Substitutions in a minibinder for methylmalonyl-CoA epimerase

The starting design is a 72-residue helical minibinder that rests mainly on its third helix, with help from its second, against a bacterial methylmalonyl-CoA epimerase. Every structure here is modelled, and each effect on binding comes from a computed interface score rather than an experiment.

Target sequence: MKIKRIAHIGVAVADSEKASQFYTDMLGLSLESNEMVGELQVHFVPVGGTNIELCQSTTEDGVIAKWIAKRGEGVQHVAYEVEDIDAALEELKAKGVPLLDQTPRLGAHKARIAFIHPKATNGVLTELCEYPKDH

Starting binder: MTPEELVEELKKLPEEEALKKLIAFANEVAENNPDFRGLSKDTIYERLAFAAMDLYDEGITPAEAAEKVFFN

The two are predicted to dock like this:
């Protein structure tokens, strides 16, 4: 498979607007956007072609709220952009790498995504993603 | 197969095989049974990822992970 780059790093935070202020005010980075992705409020901070995604649940029982209650705030997942996610998944399956997603599914920004089981990645929840052409 | 039947079957399998079966079942349900027992496709995948982290960090069994996915 061909890994193109780290597409994004998802960060679990209790307050994504407040968390984004460190990146804009202290690191001098720019906020690209903030938007709702399902129940999540997400602030997107681009850094050299990689997005820091500051993710906040907007419901008390949301996935990031539950993550924080158990694991605290911090890096929740890392996403690698691949050129061809179907071929990448077939290669990983052939190598015996455990996948959480057996086929790609729709993610943010019309990306096709799949997660790798954290036992393969030393406990780092890892995503592969492929964006539409002209992304 | 029901999630209750899945949990009982996973208890009888070697861990590696039980994990593969859990993942296969969760993917099948998420893709082919929208709102399965009131769980959206996205909720199933999110819970599967959360349970997979617990498998790695706490050493829970695949049967316990299945309970976290379908019975919360």
């Amino acid at each position: 498979m061909k890994i193109k780059r780290i597409a994004h790093i998802g960060v679990a935070v209790a307050d994504s607007e407040k968390a984004s202020q460190f990146y804009t005010d202290m690191l001098g980075l720019s906020l690209e956007s903030n938007e709702m992705v399902g129940e999540l409020q997400v602030h997107f901070v681009p850094v050299g072609g990689t997005n820091i995604e500051l993710c906040q649940s907007t419901t008390e029982d949301g996935v990031i709220a539950k993550w924080i209650a158990k694991r605290g705030e911090g890096v929740q997942h890392v996403a690698y952009e691949v050129e061809d996610i179907d071929a990448a998944l077939e290669e990983l399956k052939a190598k015996g790498v455990p996948l959480l997603d057996q086929t790609p599914r729709l993610g943010a920004h019309k990306a096709r995504i799949a997660f790798i089981h954290p036992k393969a990645t030393n406990g780092v929840l890892t995503e592969l993603c492929e964006y539409p052409k002209d992304h | 197969m029901t999630p209750e039947e899945l949990v009982e079957e996973l208890k009888k399998l070697p861990e590696e095989e039980a994990l593969k079966k859990l993942i296969a079942f969760a993917n099948e349900v998420a893709e082919n049974n929208p709102d399965f027992r009131g769980l959206s496709k996205d909720t199933i995948y999110e819970r599967l990822a959360f349970a997979a982290m617990d498998l790695y960090d706490e050493g829970i069994t695949p049967a316990e992970a299945a309970e976290k996915v379908f019975f919360n």

On the binder's third helix, Ala49, Phe50, Ala52, Met53 and Tyr56 cover a surface that includes the target's Trp67, Leu100, Pro118 and Leu125. Beside them, the binder's Asp54, Asp57 and Glu58 form salt bridges with the target's Lys70 and Arg71. The second helix lies along target loops around Leu100 and His117. Each mutant is compared with the parent sequence, meaning the best design up to that point.

Q: What does L19T+Y45W do?

A: Computed binding goes down sharply. In the parent sequence, Leu19 on the second helix touches the target's His117 and Lys119, while Tyr45 on the third lies against its Asp101 and Arg105. The mutant has no reliable docked position, so there are no new contacts to show which substitution is responsible.

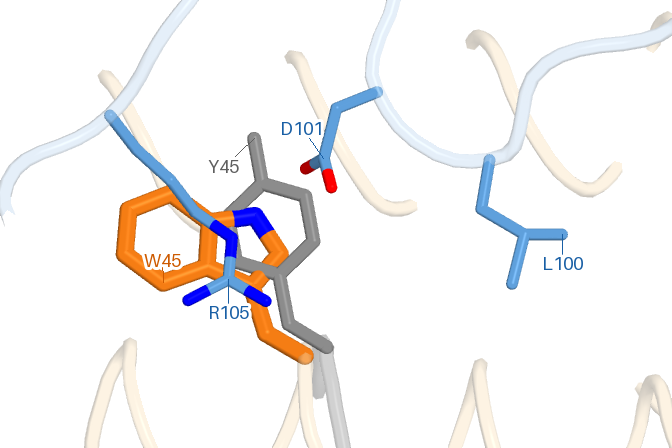
Y45W beside the target's Leu100, Asp101 and Arg105, with the old side chain gray, the new one orange and target residues blue. Dashes in these pictures mark polar contacts in a single prediction; the text counts only contacts that most of the models share.

Q: How does A49Y+A52I fare?

A: It is predicted to bind far worse. Ala49 sits against the target's Leu125, and Ala52 against its Leu100, His117 and Pro118. Enlarging both may keep the helix from seating, though the mutant cannot be placed confidently enough to confirm that.

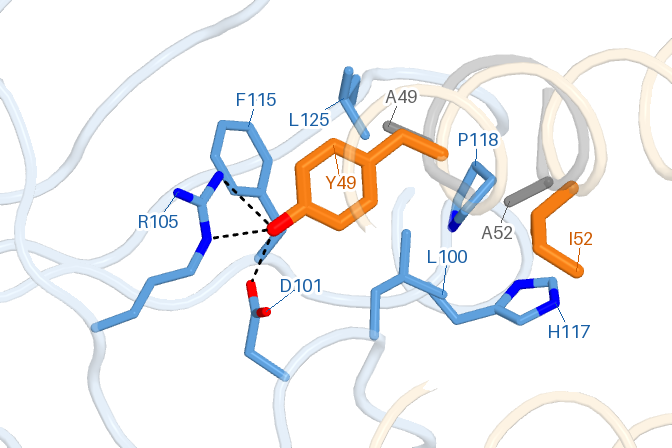
A49Y+A52I among the target's Leu100, His117, Pro118 and Leu125.

Q: What happens with E46D+A49P?

A: This mutant is inferior by the score. Glu46 rests on the target's Val63, which the shorter Asp46 only grazes. Pro49 adds the target's Leu100 and Phe115 to the existing Leu125 contact, but proline lacks the backbone NH that a helix uses for hydrogen bonding. Local distortion might explain why the binder's Tyr45 also leaves the target's Asp101.

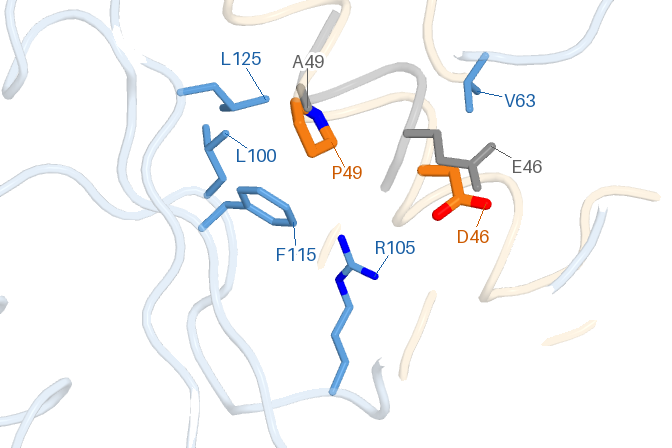
E46D+A49P near the target's Val63, Leu100, Phe115 and Leu125.

Q: What about E46L+F50E?

A: Computed binding goes down. Leu46 keeps the contact with the target's Val63. Phe50, however, lies against the target's Lys66, Trp67 and Lys70, while Glu50 hardly reaches that helix. Despite the nearby lysines, a carboxylate seems a poor replacement for a ring that can cover their hydrocarbon stems and the tryptophan.

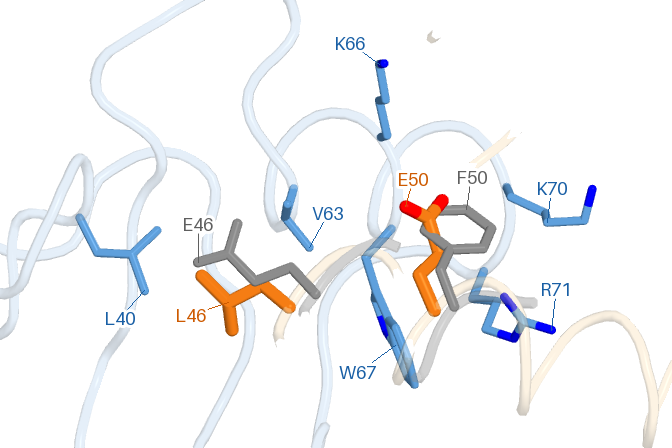
E46L+F50E facing the target's Val63, Lys66, Trp67 and Lys70.

Q: What is the effect of L19D+Y45H?

A: Computed binding goes up by a wide margin. Where Leu19 merely touches, Asp19 hydrogen-bonds to the target's His117 and forms a salt bridge with its Lys119. His45 retains the old tyrosine's contact with the target's Arg105 and adds a hydrogen bond to Asp101. Matching polar groups with polar partners plausibly outweighs the loss of the binder's Asn27 and Leu48 contacts with the target's Gln102 and Leu100, respectively. Both substitutions enter the parent sequence.

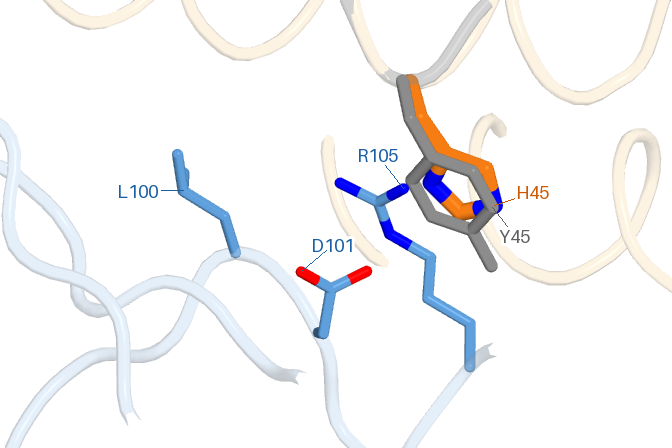
Y45H next to the target's Leu100, Asp101 and Arg105.

Q: How does A52E+E58P compare?

A: It is far inferior by the score, and the model finds no convincing placement. Glu52 puts a charge where alanine meets the target's nonpolar Leu100 and Pro118. Pro58 removes the glutamate that pairs with the target's Lys70 and may disturb the helix. Either could be responsible.

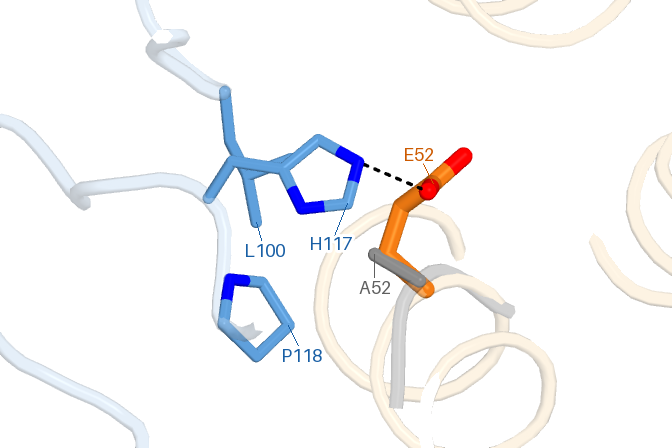
A52E with the target's Leu100, His117 and Pro118.

Q: What comes of D57P+K68E?

A: The mutant is predicted to bind much worse. Asp57 pairs with the target's Arg71, whereas Pro57 holds no lasting contact. On the fourth helix, Glu68 removes a positive charge near the target's Lys70 but scarcely meets that residue. The binder's Glu58 also loses its salt bridge to Lys70, suggesting that proline unsettles this end of the third helix.

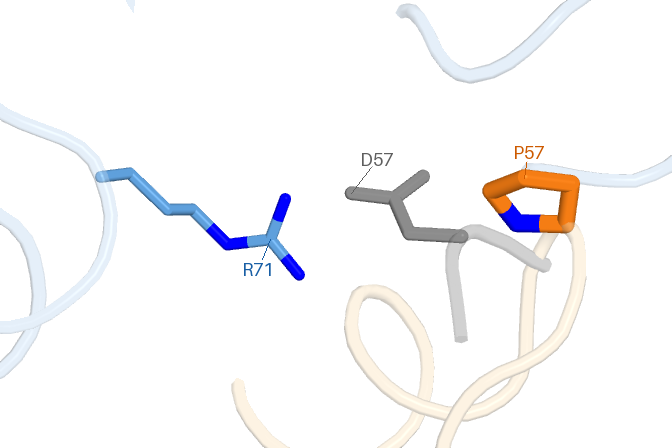
D57P opposite the target's Arg71.

Q: And H45E+D57Y?

A: Computed binding drops. Glu45 gains a salt bridge with the target's Arg105, but brings a negative charge close to Asp101, the histidine's hydrogen-bond partner. Tyr57 trades the salt bridge to the target's Arg71 for packing and a hydrogen bond to the Gly123 backbone. The binder's Glu58 salt bridge disappears too, so the new contacts apparently fail to cover the losses.

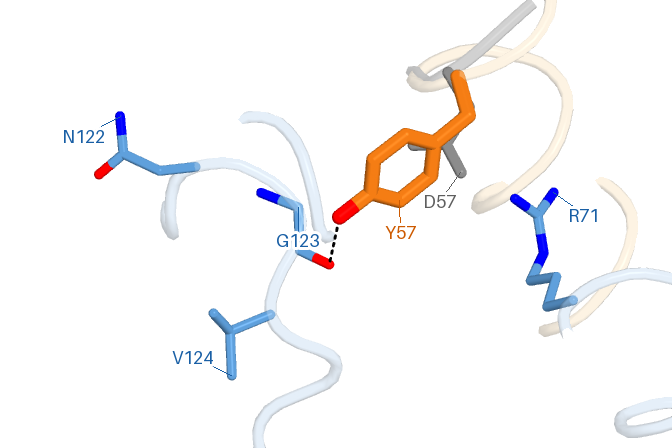
D57Y near the target's Arg71, Asn122 and Gly123.

Q: What does H45Q+E46L change?

A: By the score, it is greatly inferior. Gln45 touches the target's Asp101 and Arg105 without the histidine's hydrogen bond, and Leu46 meets the target's Val63 as glutamate does. The missing bond may matter, but with several contacts gained elsewhere, the size of the drop is not readily explained.

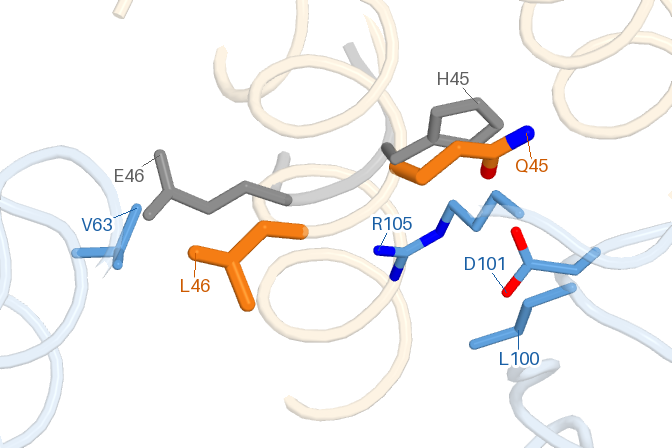
H45Q+E46L with the target's Val63, Asp101 and Arg105.

Q: How does F50Y+M53D turn out?

A: Computed binding falls steeply. Tyr50 leaves the phenylalanine's place on the target's Lys66 and Trp67 for Val63, Gln76 and Leu125. Met53 spans the target's Trp67, Arg71, Pro118 and Gly123; Asp53 keeps Trp67 and forms a salt bridge with Arg71, but loses the others. A charge pair seems insufficient compensation for nonpolar coverage here.

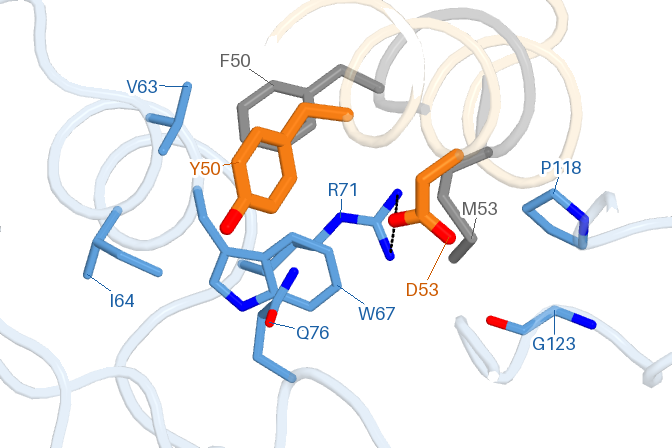
F50Y+M53D around the target's Val63, Trp67, Arg71 and Gln76.

Q: What happens with I23S+L55Q?

A: It is predicted to bind far better. Ser23, on the second helix, keeps isoleucine's contact with the target's Leu100 and adds hydrogen bonds to Gln102 and the Leu99 backbone. Leu55 only brushes the target's His117, whereas Gln55 lies against it and takes over the hydrogen bond from the binder's Asp19. The binder's Asn27 and Leu48 regain contacts, and its Glu15 pairs with the target's Lys119. Polar side chains appear to suit these loops, though the credit cannot be divided. Both substitutions join the parent sequence.

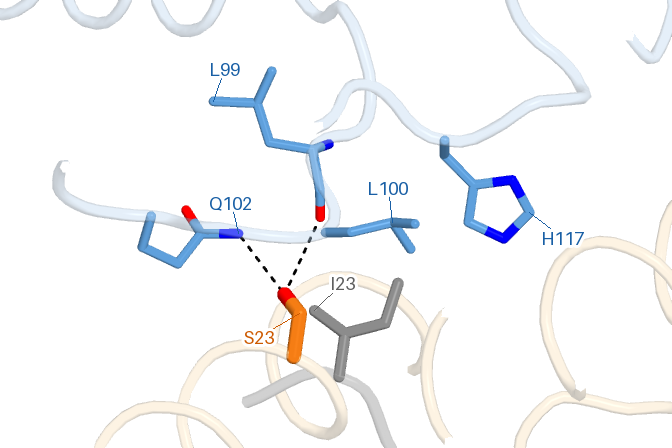
I23S against the target's Leu99, Leu100 and Gln102.

Q: What is the result of D19W+Y56E?

A: Computed binding goes down heavily. Trp19 reaches the target's Leu100, His117 and Leu99 backbone, but gives up the aspartate's salt bridge to Lys119. Tyr56 lies along the target's Lys119, Asn122 and Gly123, hydrogen-bonding to the Asn122 backbone, while Glu56 touches just Pro118 and Gly123. Together the substitutions probably loosen the hold on this corner.

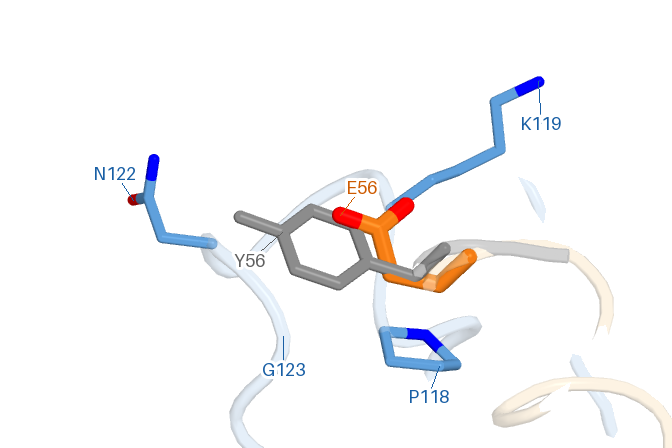
Y56E beside the target's Pro118, Lys119, Asn122 and Gly123.

Q: Where does F50Y+M53F land?

A: It is inferior by the score. Tyr50 hydrogen-bonds to the target's Val63 backbone but again leaves Trp67. Phe53 keeps methionine's partners and adds the target's Leu125. Meanwhile, the binder's Ala49 loses Leu125 and its Asp54 loses the salt bridge to the target's Arg71, so the bulkier pair may displace useful neighbours.

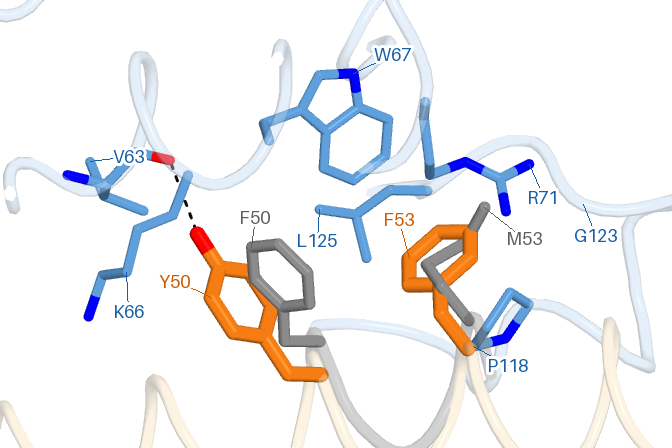
F50Y+M53F with the target's Val63, Trp67, Arg71 and Leu125.

Q: What does K20Y+A52Y do?

A: The mutant is predicted to bind worse. Tyr20 settles on the target's Gln102, which lysine only skims. Tyr52 meets the same target residues as alanine: Leu100, His117 and Pro118. The ring can evidently be accommodated, but perhaps at its neighbours' expense, since the binder's Ala49 and Gln55 stop packing against the target's Leu125 and His117, respectively.

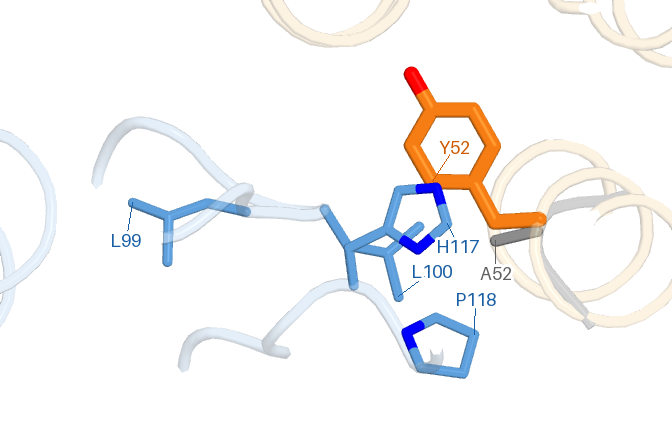
A52Y among the target's Leu100, His117 and Pro118.

Q: How about E16D+D57N?

A: Computed binding is essentially unchanged, and the parent sequence stays. Glu16 has only a glancing contact with the target's Gly96, whereas Asp16 forms a salt bridge with its Lys119. The neutral Asn57 gives up the salt bridge to the target's Arg71. Gain and loss may cancel, or neither may matter much.

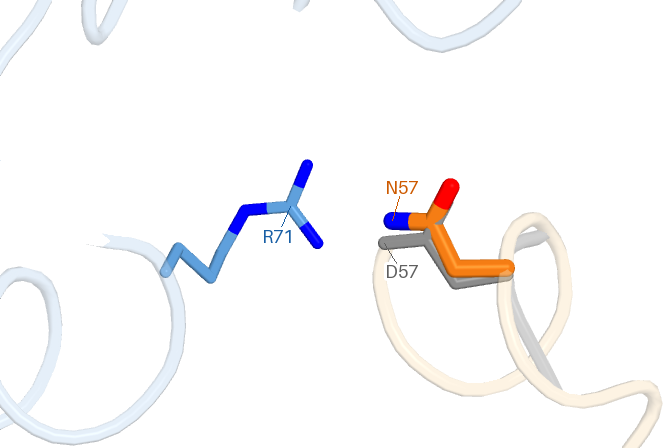
D57N facing the target's Arg71.

Q: What follows from M53S+E58R?

A: Computed binding declines. Of methionine's target partners, the small Ser53 keeps only Trp67. Arg58 replaces an attraction to the target's Lys70 with a like charge near both Lys70 and Arg71. The binder's Tyr56 also loses its backbone hydrogen bond to the target. Reduced packing and repulsion could both contribute.

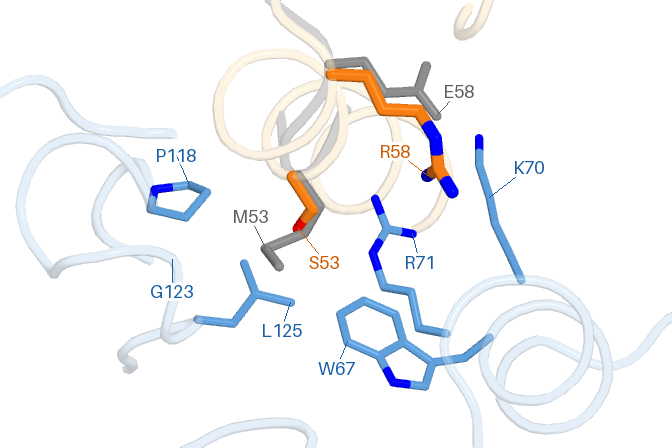
M53S+E58R near the target's Trp67, Lys70, Arg71 and Pro118.

Q: What is the effect of K20Q+E31D?

A: It is about level with the parent sequence by the score and is not carried forward. Both positions lie on the second helix at the fringe of the interface. Gln20 brushes the target's Gln102 as lysine does, and Asp31 swaps glutamate's faint contact with the target's Arg105 for one with Thr103. Such marginal contacts probably contribute little.

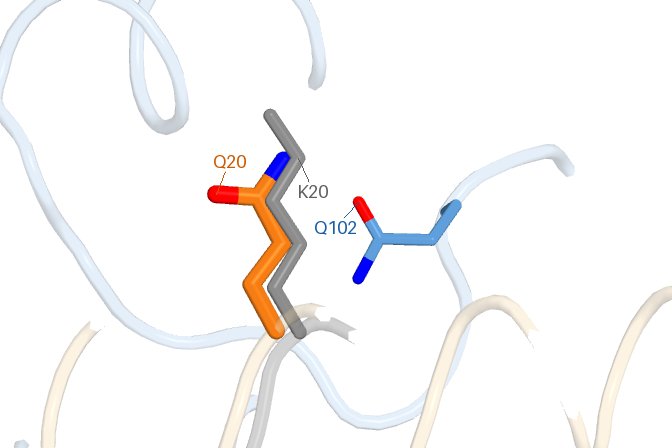
K20Q beside the target's Gln102.

The best design overall carries L19D+I23S+Y45H+L55Q and is predicted to bind far better than the start. Its interface is modelled with confidence, and His45 now hydrogen-bonds to the target's Arg105.

Final binder: MTPEELVEELKKLPEEEADKKLSAFANEVAENNPDFRGLSKDTIHERLAFAAMDQYDEGITPAEAAEKVFFN

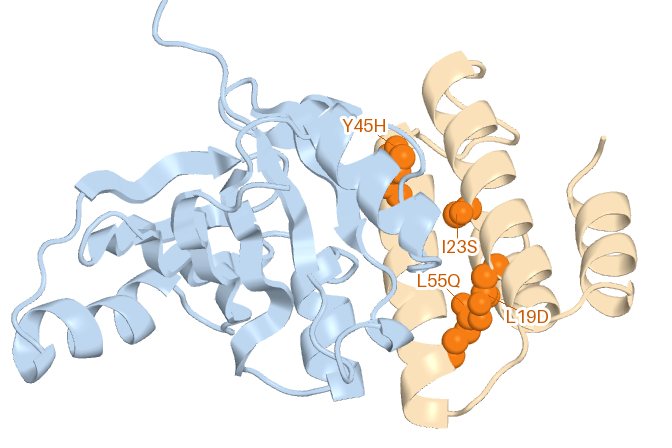
The whole final complex, with the target pale blue, the binder pale orange and side chains that differ from the start as orange spheres.

For this target, the predictions favor a nonpolar centre with well-matched polar edges, although paired substitutions leave each position's share uncertain. In the centre, they favor small residues at binder positions 49 and 52, against the target's Leu125, Leu100 and Pro118. Phe50 and Met53 cover the target's Trp67, and Tyr56 supplies a ring and a hydrogen bond along its Lys119 to Gly123 stretch.

At the edges, they favor an acid at binder position 19 for the target's Lys119, a small hydroxyl at 23 for its Leu99 backbone and Gln102, histidine at 45 between its Asp101 and Arg105, and an amide at 55 for its His117. Acids at binder positions 54, 57 and 58 complement the target's Lys70 and Arg71, though asparagine at 57 is tolerated alongside E16D. The changes to avoid, on these predictions, are proline in the third helix, bulk at 49 or 52, acids at 50, 52, 53 or 56, tyrosine at 50, a short side chain at 53, and positive charge facing the target's Lys70 and Arg71.